Target, DUF4440 domain-containing protein, numbered along the chain shown: MNADEKAVADVLNQYEAALNASSTRAVMLLYADDGVFMPQHFQSSVGAEAIRSAYDIVFDAIQLTVKFAVQEIRQLSPDWVVARTNSAGSVKIHATGESKAEANQELFLFQKVAGTWKIARYAFSTTNPAAV
Starting design, a nanobody, numbered the same way: DVQLQASGGGSVQAGGSLRLSCVASQNIQFTEYLGWYRQVPGSQRERVALIPIFVEFYAGSVEGRFTISRDNAKNSIYLQMNNLKPEDSAVYYCRAKRKLDYWGQGTQVTVSS

Co-folded model of the target and the binder:
């Protein structure tokens, strides 16, 4: 990996830590101001205010305990890097106290903004088996 | 102020199926406590199925028979109820809670033996 790809890997580590800490503030430091959050089954959250609101609600509803495994980091241009990850772990539902296994595959687009790599686009989809 | 309109109840023989719908007057996409509850007269309201973001929860008595789903574009959630049993007879209420707690008016499900 080149230096920019290594910097993006560090942002992915910080994102994992932010999720596991249920920290909207930490997540928002990693997103570009015009970023887009694209969770499976939901319409996109576009821009900082919508993203902040979405993560506040996510962390109020669930506690994540997840590990990201980087599958690919590829620099596309001086200011753009794509990353592909798998994640696995558990989700605790606050309303019931029950936990479930969770697994996803993720696509990230990173943009270099004022010398710092930021999440420009993030999408995920489940790798859990379909319900019977 | 969010208004929830439940529908789709009715009478069915044991082994049958029903599909409940709940339409919200506002966007319910990111709702902490979103799902279905039921109440038999003289009993407390019980959780049936929740879909509080990216995960689903089912009461043990309905797991494998009921499926909760959502259509965020239509501000709606659904409960597909298969292989219905007489003990599933109840008034079914949808719920959406964020800061405030909103309940639908209920829809009656009656399952005859």
């Amino acid at each position: 990996m080149n230096a920019d790809e290594k910097a993006v890997a560090d942002v992915l580590n910080q994102y994992e830590a932010a999720l596991n800490a249920s920290s909207t503030r930490a997540v928002m430091l990693l997103y570009a101001d015009d970023g887009v959050f694209m969770p499976q089954h939901f319409q996109s959250s576009v821009g900082a205010e919508a993203i902040r609101s979405a993560y506040d609600i996510v962390f109020d509803a669930i506690q994540l305990t997840v590990k990201f495994a980087v599958q690919e980091i590829r620099q596309l241009s001086p200011d753009w890097v794509v990353a592909r990850t798998n994640s696995a772990g558990s989700v605790k539902i606050h309303a019931t106290g029950e936990s479930k296994a969770e697994a996803n595959q993720e696509l990230f687009l990173f943009q270099k903004v004022a010398g710092t790599w930021k999440i420009a686009r993030y999408a995920f989809s489940t790798t859990n088996p379909a319900a019977v | 102020d969010v208004q929830l309109q439940a529908s789709g109840g009715g009478s069915v023989q044991a082994g049958g199926s029903l599909r409940l719908s709940c339409v919200a007057s506002q966007n319910i996409q990111f709702t902490e406590y979103l799902g279905w509850y039921r109440q038999v007269p003289g009993s407390q309201r019980e959780r049936v199925a929740l879909i509080p973001i990216f995960v689903e929860f089912y009461a043990g008595s309905v797991e494998g028979r009921f499926t909760i789903s959502r259509d965020n574009a239509k501000n709606s959630i659904y409960l597909q109820m298969n292989n219905l049993k007489p003990e599933d007879s109840a008034v079914y209420y949808c719920r959406a809670k964020r800061k405030l707690d909103y309940w639908g008016q209920g829809t009656q499900v009656t399952v005859s033996s």

All structures and binding outcomes here come from a model's predictions; none has been measured in the laboratory.

## F30I and V55Y

What happens when the starting design takes two swaps at once, F30I in CDR1 and V55Y in CDR2? Nothing much: the mutant performs about level with the starting design in silico, which stays the working design. The binder's Phe30 lies against the target's Phe42, Ala54, Ile57 and Val58, and Ile30 keeps only Phe42 and Ile57. Val55 touches Val91 and Ile93; Tyr55 holds both, adds Ile62 and hydrogen-bonds to Glu102. Perhaps the gains at 55 offset the losses at 30, though the pair cannot show this.

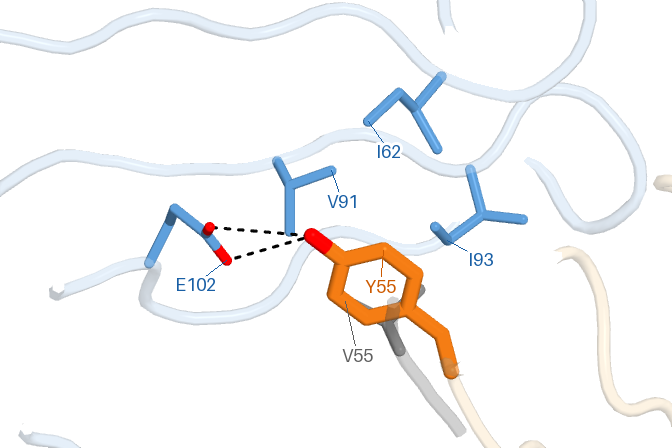
Close-up of V55Y, with the old side chain gray, the new one orange and the target's Ile62, Val91, Ile93 and Glu102 blue. Only one of the repeated predictions is pictured each time, with dashes for its possible hydrogen bonds; a bond that most other predictions lack is treated as absent in the text.

## F30I, V55P and E56L

If F30I is tried again, now with V55P and E56L in CDR2, how does the mutant fare? It underperforms the working design by a wide margin in silico. In the working design, Phe30 and Val55 make the apolar contacts already described, while Glu56 uses its backbone to hydrogen-bond to the target's Lys100. The model offers no reliable placement for the mutant, so its new contacts cannot be read. Proline's rigid ring may disturb the loop, but three swaps arrive together and none can be singled out.

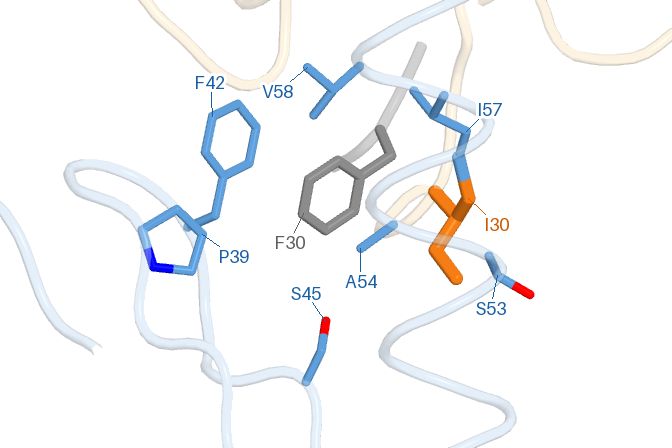
Close-up of F30I, with the target's Pro39, Phe42, Ser45, Ser53, Ala54, Ile57 and Val58.

## F30N and Y33R

Can CDR1 take two polar side chains, F30N and Y33R? Predicted affinity is lower, and the working design stands. Phe30 sits on an apolar patch of the target, and Tyr33 rests against Ala95. The mutant's position on the target is too uncertain to interpret. A likely reason is that asparagine is a poor match for greasy neighbors, but the result belongs to the pair.

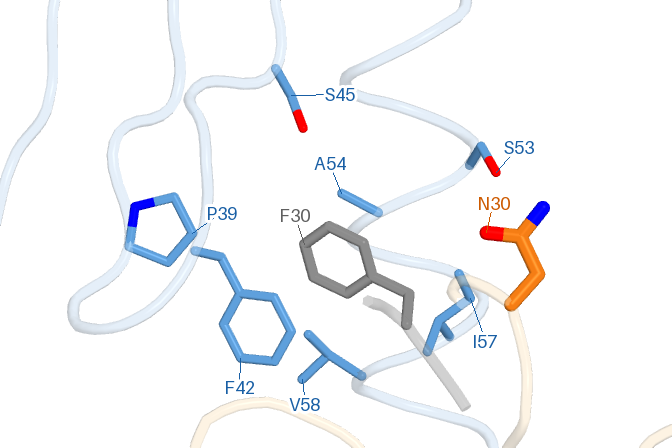
Close-up of F30N, with the target's Pro39, Phe42, Ser45, Ser53, Ala54, Ile57 and Val58.

## E56D

What does shortening one acidic side chain in CDR2 do, with E56D as the only swap? The mutant matches the working design in silico, so the swap is not carried forward. Glu56 reaches the target's Lys100 through a backbone hydrogen bond. Asp56 keeps that bond and adds a salt bridge to the same lysine, while Ile53 nearby loses its contact with Ala61. The extra charge pairing appears to bring no net benefit, possibly because of that small loss.

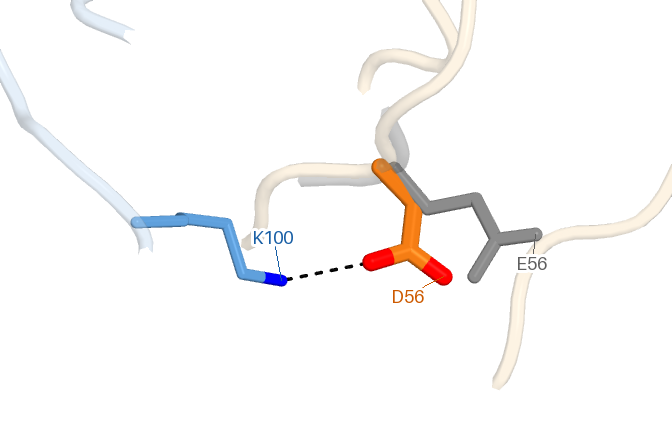
Close-up of E56D, with the target's Lys100.

## Q29R, E56L and F57L

How does the working design respond to Q29R in CDR1 together with E56L and F57L in CDR2? Badly: predicted affinity is much lower. Gln29 touches the target's Phe42 and Gln43, and its side chain hydrogen-bonds to the backbone of Gln43. Glu56 holds Lys100 by its backbone, and Phe57 lies on Thr96 and Glu98. No dependable pose emerges for the mutant. Leucine cannot offer the acidic charge that Glu56 places near Lys100, which may hurt, yet the three swaps cannot be separated.

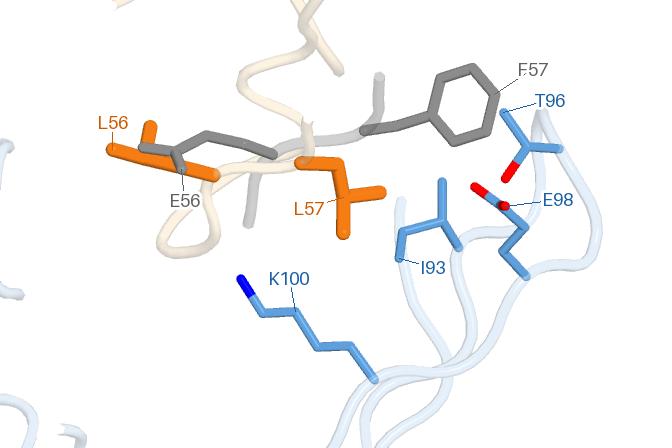
Close-up of F57L and E56L, with the target's Ile93, Thr96, Glu98 and Lys100.

## F30I, I53R and F57A

Suppose F30I is joined by I53R and F57A, both in CDR2: does the interface tolerate it? The mutant falls far behind the working design in silico. Ile53 packs against the target's Val58 and Ala61, and Phe57 against Thr96 and Glu98. The model cannot settle where the mutant binds. Putting a charged arginine where an apolar side chain met apolar neighbors is a plausible cause, and the cut from phenylalanine to alanine may add to it.

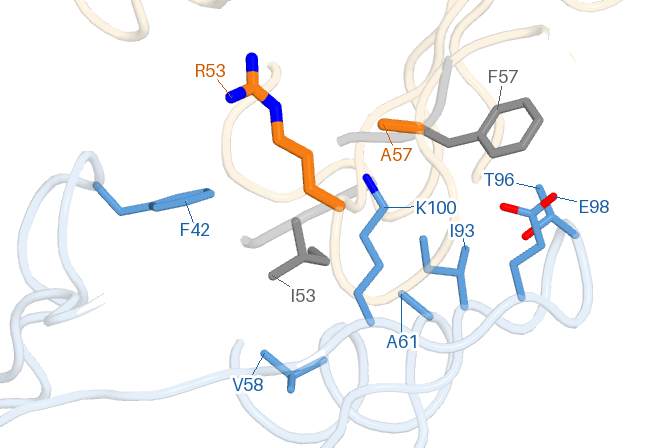
Close-up of I53R and F57A, with the mutant laid onto the earlier design's pose and the target's Phe42, Val58, Ala61, Ile93, Thr96, Glu98 and Lys100.

## Q29F, P52N and V55L

What if Q29F in CDR1 is combined with P52N and V55L in CDR2? Predicted affinity drops sharply, and the working design is kept. Gln29 gives up a side chain that hydrogen-bonds to the backbone of the target's Gln43, Pro52 only grazes Ala61 and Ile93, and Val55 packs on Val91 and Ile93. The mutant's own contacts are not predicted with any confidence. Phenylalanine cannot replace glutamine's side-chain hydrogen bond, which may be part of the trouble.

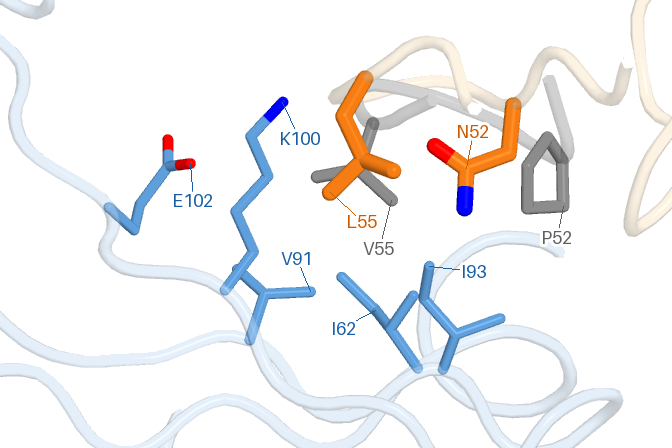
Close-up of V55L and P52N, with the target's Ile62, Val91, Ile93, Lys100 and Glu102.

## P52D, E56V and F57W

Could three CDR2 swaps, P52D, E56V and F57W, suit the target together? The mutant underperforms in silico and is set aside. Pro52 lies lightly against the target's Ala61 and Ile93, Glu56 bonds to Lys100 through its backbone, and Phe57 covers Thr96 and Glu98. Again the modelled placement is not firm enough to show what replaces these contacts. One possible problem is the charged aspartate close to apolar Ala61 and Ile93.

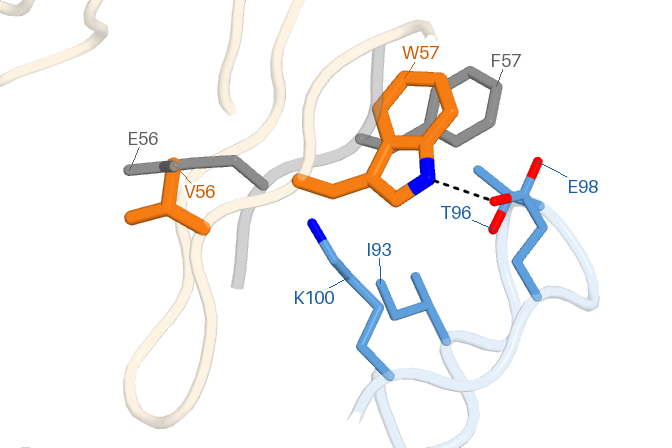
Close-up of F57W and E56V, with the target's Ile93, Thr96, Glu98 and Lys100.

## F54W

What does a larger aromatic side chain do in CDR2, with F54W alone? It outperforms in silico and becomes the working design. Phe54 packs on the target's Pro39, Phe42, Val58 and Phe124, and Trp54 touches the same four. The only listed change elsewhere is a loss, Arg98 leaving Ile57. The contacts therefore don't explain the gain; tryptophan's larger aromatic surface may simply fill this apolar site better.

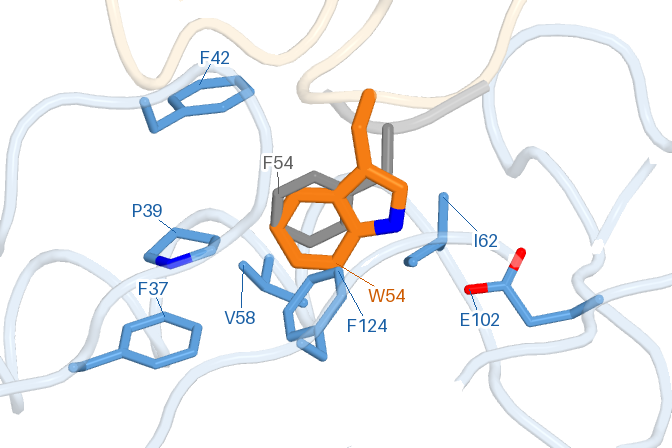
Close-up of F54W, with the target's Phe37, Pro39, Phe42, Val58, Ile62, Glu102 and Phe124.

## P52S and I53V

With Trp54 in place, how do P52S and I53V, neighbors in CDR2, perform? Predicted affinity is lower, so neither is kept. Ser52 packs on the target's Ile93, which Pro52 hardly reaches. Val53 finds Phe42 and keeps Val58, but loses the Ile57 and Ala61 contacts of Ile53. Elsewhere, Tyr33 gains a side-chain hydrogen bond to the backbone of Ala95 and Trp54 gains Ile62, while Phe30 loses Val58. Valine's smaller size could account for some of the deficit despite these gains.

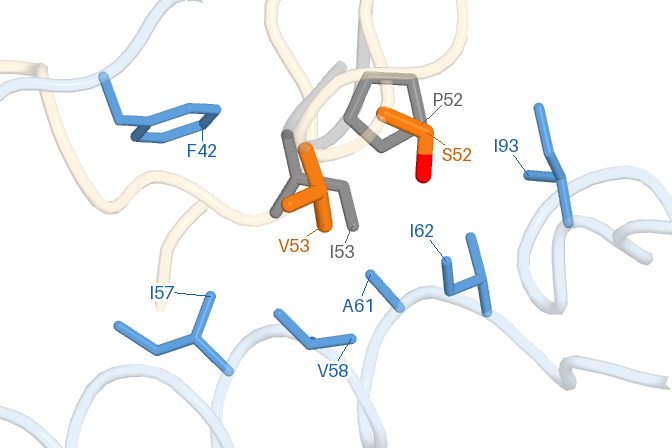
Close-up of I53V and P52S, with the target's Phe42, Ile57, Val58, Ala61, Ile62 and Ile93.

## P52K

Pro52 makes so little contact; does it matter if it becomes lysine, with P52K the sole swap? It matters a great deal: the mutant is far worse in silico. Pro52 only skims the target's Ala61 and Ile93, and Lys52 has no pose worth trusting. Because nothing else changes, the loss belongs to this swap. A long, charged side chain is probably unwelcome so near apolar residues.

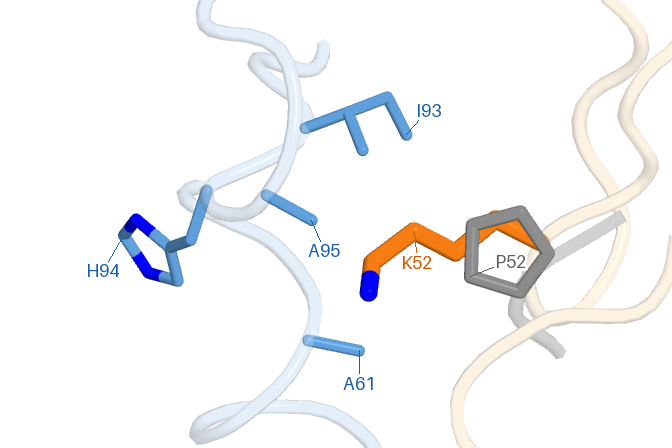
Close-up of P52K, with the target's Ala61, Ile93, His94 and Ala95.

## F30W and P52A

What comes of pairing F30W in CDR1 with P52A in CDR2? The mutant outperforms by a large margin in silico, and both swaps enter the working design. Trp30 keeps the target contacts of Phe30 (Pro39, Phe42, Ala54, Ile57 and Val58) and adds Phe37. Ala52 packs on Ile93. Tyr33 now touches Ala61, and its side chain hydrogen-bonds to the backbones of Ala61 and Ala95. Arg47 loses its contacts with Ala95 and Thr96, and Phe57 also leaves Thr96. Added aromatic surface at 30 may help, but the pair shares the credit.

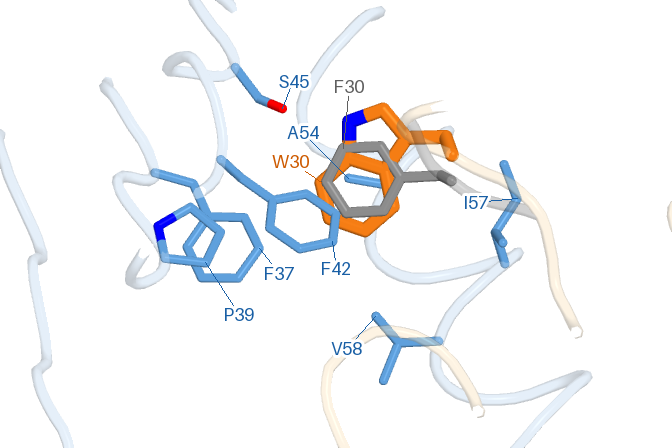
Close-up of F30W, with the target's Phe37, Pro39, Phe42, Ser45, Ala54, Ile57 and Val58.

## Q29M, W30L and W54I

Can smaller or less polar side chains stand in at three positions, through Q29M and W30L in CDR1 and W54I in CDR2? Predicted affinity is lower. Met29 keeps the target's Gln43 but loses Phe42 and the side-chain hydrogen bond to the backbone of Gln43. Leu30 no longer reaches Phe37, Pro39 or Val58. Trp54, which now also hydrogen-bonds to Glu102, gives way to an isoleucine that packs on Glu102 alone. Arg47 and Phe57 regain Thr96, without rescuing the mutant. Lost aromatic surface is a reasonable suspect.

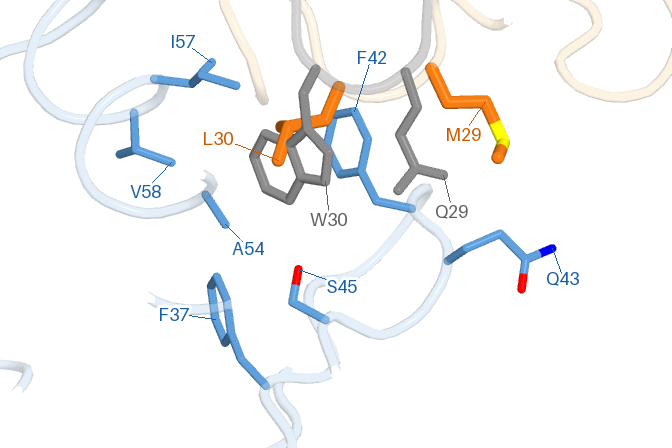
Close-up of W30L and Q29M, with the target's Phe37, Phe42, Gln43, Ser45, Ala54, Ile57 and Val58.

## Y33F, A52Y and W54I

What if W54I returns with Y33F in CDR1 and A52Y in CDR2? The mutant trails the working design by a wide margin in silico. Tyr33 packs on the target's Ala61, Ile93 and Ala95 and hydrogen-bonds to the backbones of both alanines; Phe33 settles on nothing. Tyr52 packs on Ile93 and Ala95, but Ile54 only brushes Gln40, Phe42 and Glu102. Phenylalanine lacks the hydroxyl that tyrosine can use for hydrogen bonding, which may contribute, though three swaps share the result.

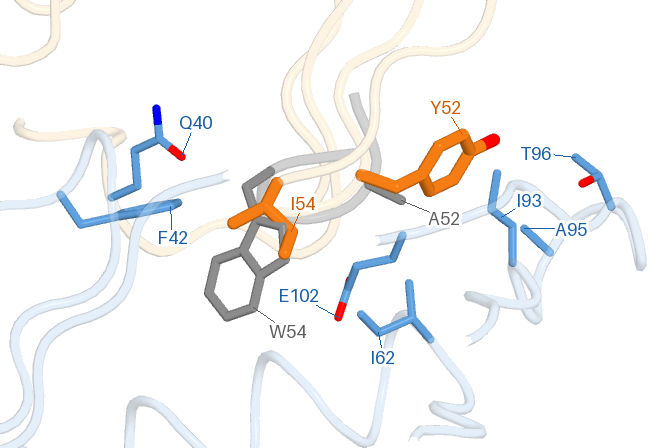
Close-up of W54I and A52Y, with the target's Gln40, Phe42, Ile62, Ile93, Ala95, Thr96 and Glu102.

## T31S

Does trimming one methyl group in CDR1, by T31S alone, make a difference? No real one: the mutant ranks level with the working design in silico, which is retained. Thr31 scarcely meets the target's Ile57, and Ser31 does the same. A small change at a position with so little contact would be expected to matter little.

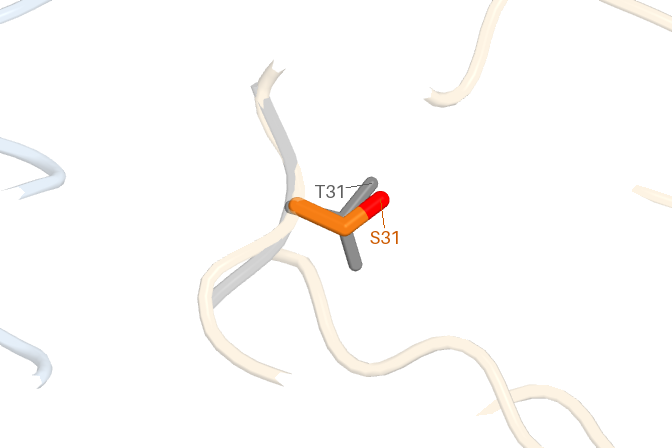
Close-up of T31S, with no target residue close enough to be drawn.

## Q29E, E56T and F57L

How do Q29E in CDR1 and E56T with F57L in CDR2 perform as a set? The mutant outperforms in silico, and all three swaps are carried forward. Glu29 keeps Phe42, Gln43 and the side-chain hydrogen bond to the backbone of Gln43. Thr56 keeps the backbone hydrogen bond to Lys100. Leu57 holds only Ile93, where Phe57 also touches Glu98, Ser99 and Lys100. Arg47 gains Thr96 and Trp54 gains Ile62, while Trp30 loses Phe37. These contacts don't clearly explain the improvement, nor which swap brings it.

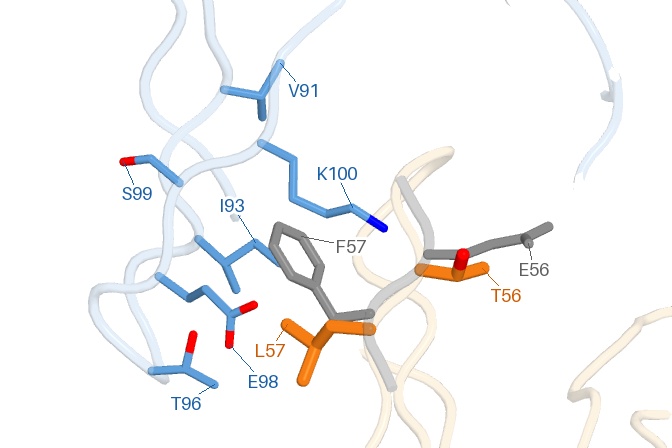
Close-up of F57L and E56T, with the target's Val91, Ile93, Thr96, Glu98, Ser99 and Lys100.

## E29R and Y33S

What follows from reversing the charge at 29 with E29R and shrinking Tyr33 with Y33S, both in CDR1? Predicted affinity is far lower. Arg29 merely grazes the target's Phe42 and Gln43, without Glu29's hydrogen bond. Ser33 has no lasting contact, so the packing on Ala61, Ile93 and Ala95 goes, along with two hydrogen bonds. Val55 also leaves Lys100. Serine is probably too small to do tyrosine's work, though E29R may share the blame.

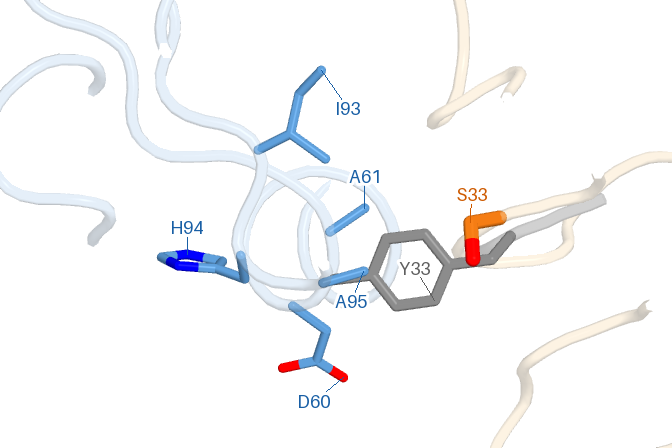
Close-up of Y33S, with the target's Asp60, Ala61, Ile93, His94 and Ala95.

## E29K, I53L and W54F

Do the closer substitutes I53L and W54F in CDR2, together with E29K in CDR1, preserve the interface? The mutant is far worse in silico, and the working design remains. Lys29 hydrogen-bonds to the target's Gln43 but leaves Phe42. Leu53 keeps every contact of Ile53. Phe54 keeps the apolar packing but not the hydrogen bond to Glu102, which phenylalanine's side chain cannot make. Glu32 also loses Asp60. That missing bond may matter, but so large a drop isn't fully explained.

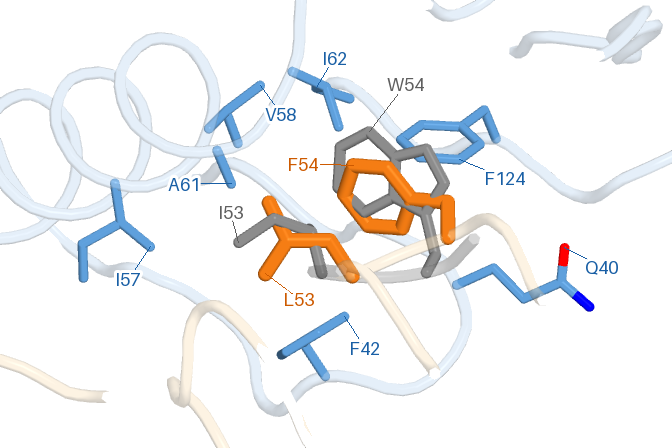
Close-up of W54F and I53L, with the target's Gln40, Phe42, Ile57, Val58, Ala61, Ile62 and Phe124.

## What this target wants

The best design overall is the working design carrying Q29E, F30W, P52A, F54W, E56T and F57L, predicted to be far better than the start: DVQLQASGGGSVQAGGSLRLSCVASQNIEWTEYLGWYRQVPGSQRERVALIAIWVTLYAGSVEGRFTISRDNAKNSIYLQMNNLKPEDSAVYYCRAKRKLDYWGQGTQVTVSS

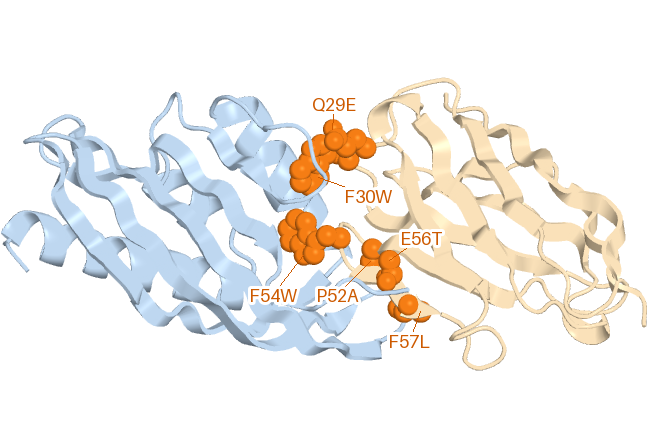
The whole final complex, with the target pale blue, the binder pale orange and the side chains that differ from the start as orange spheres.

The predictions favor broad aromatic side chains at binder positions 30 and 54, over the target's apolar patch around Pro39, Phe42 and Val58. The case is firmest at 54, where F54W wins alone; at 30, tryptophan gains only alongside P52A. Tyrosine looks valuable at 33 for its packing and its hydrogen bonds to the backbones of Ala61 and Ala95, since every mutant replacing it does worse, always with other swaps present.

Position 52 seems to want something small and uncharged, such as alanine; lysine there is clearly disfavored on its own. Isoleucine remains the safest choice at 53. At 55, valine serves well against Val91 and Ile93, and tyrosine appears tolerable. At 29, glutamine or glutamate can hydrogen-bond to the backbone of Gln43, while arginine, lysine, methionine and phenylalanine appear only in losing sets.

Position 56 meets Lys100 through its backbone, so its side chain has some freedom: aspartate is neutral and threonine sits in a winning set, but leucine and valine occur only in losing ones. Leucine at 57 appears in both a winning and a losing set, so its own effect stays open. Above all, the predictions advise against placing charge among the apolar contacts or trimming the aromatic side chains that cover them.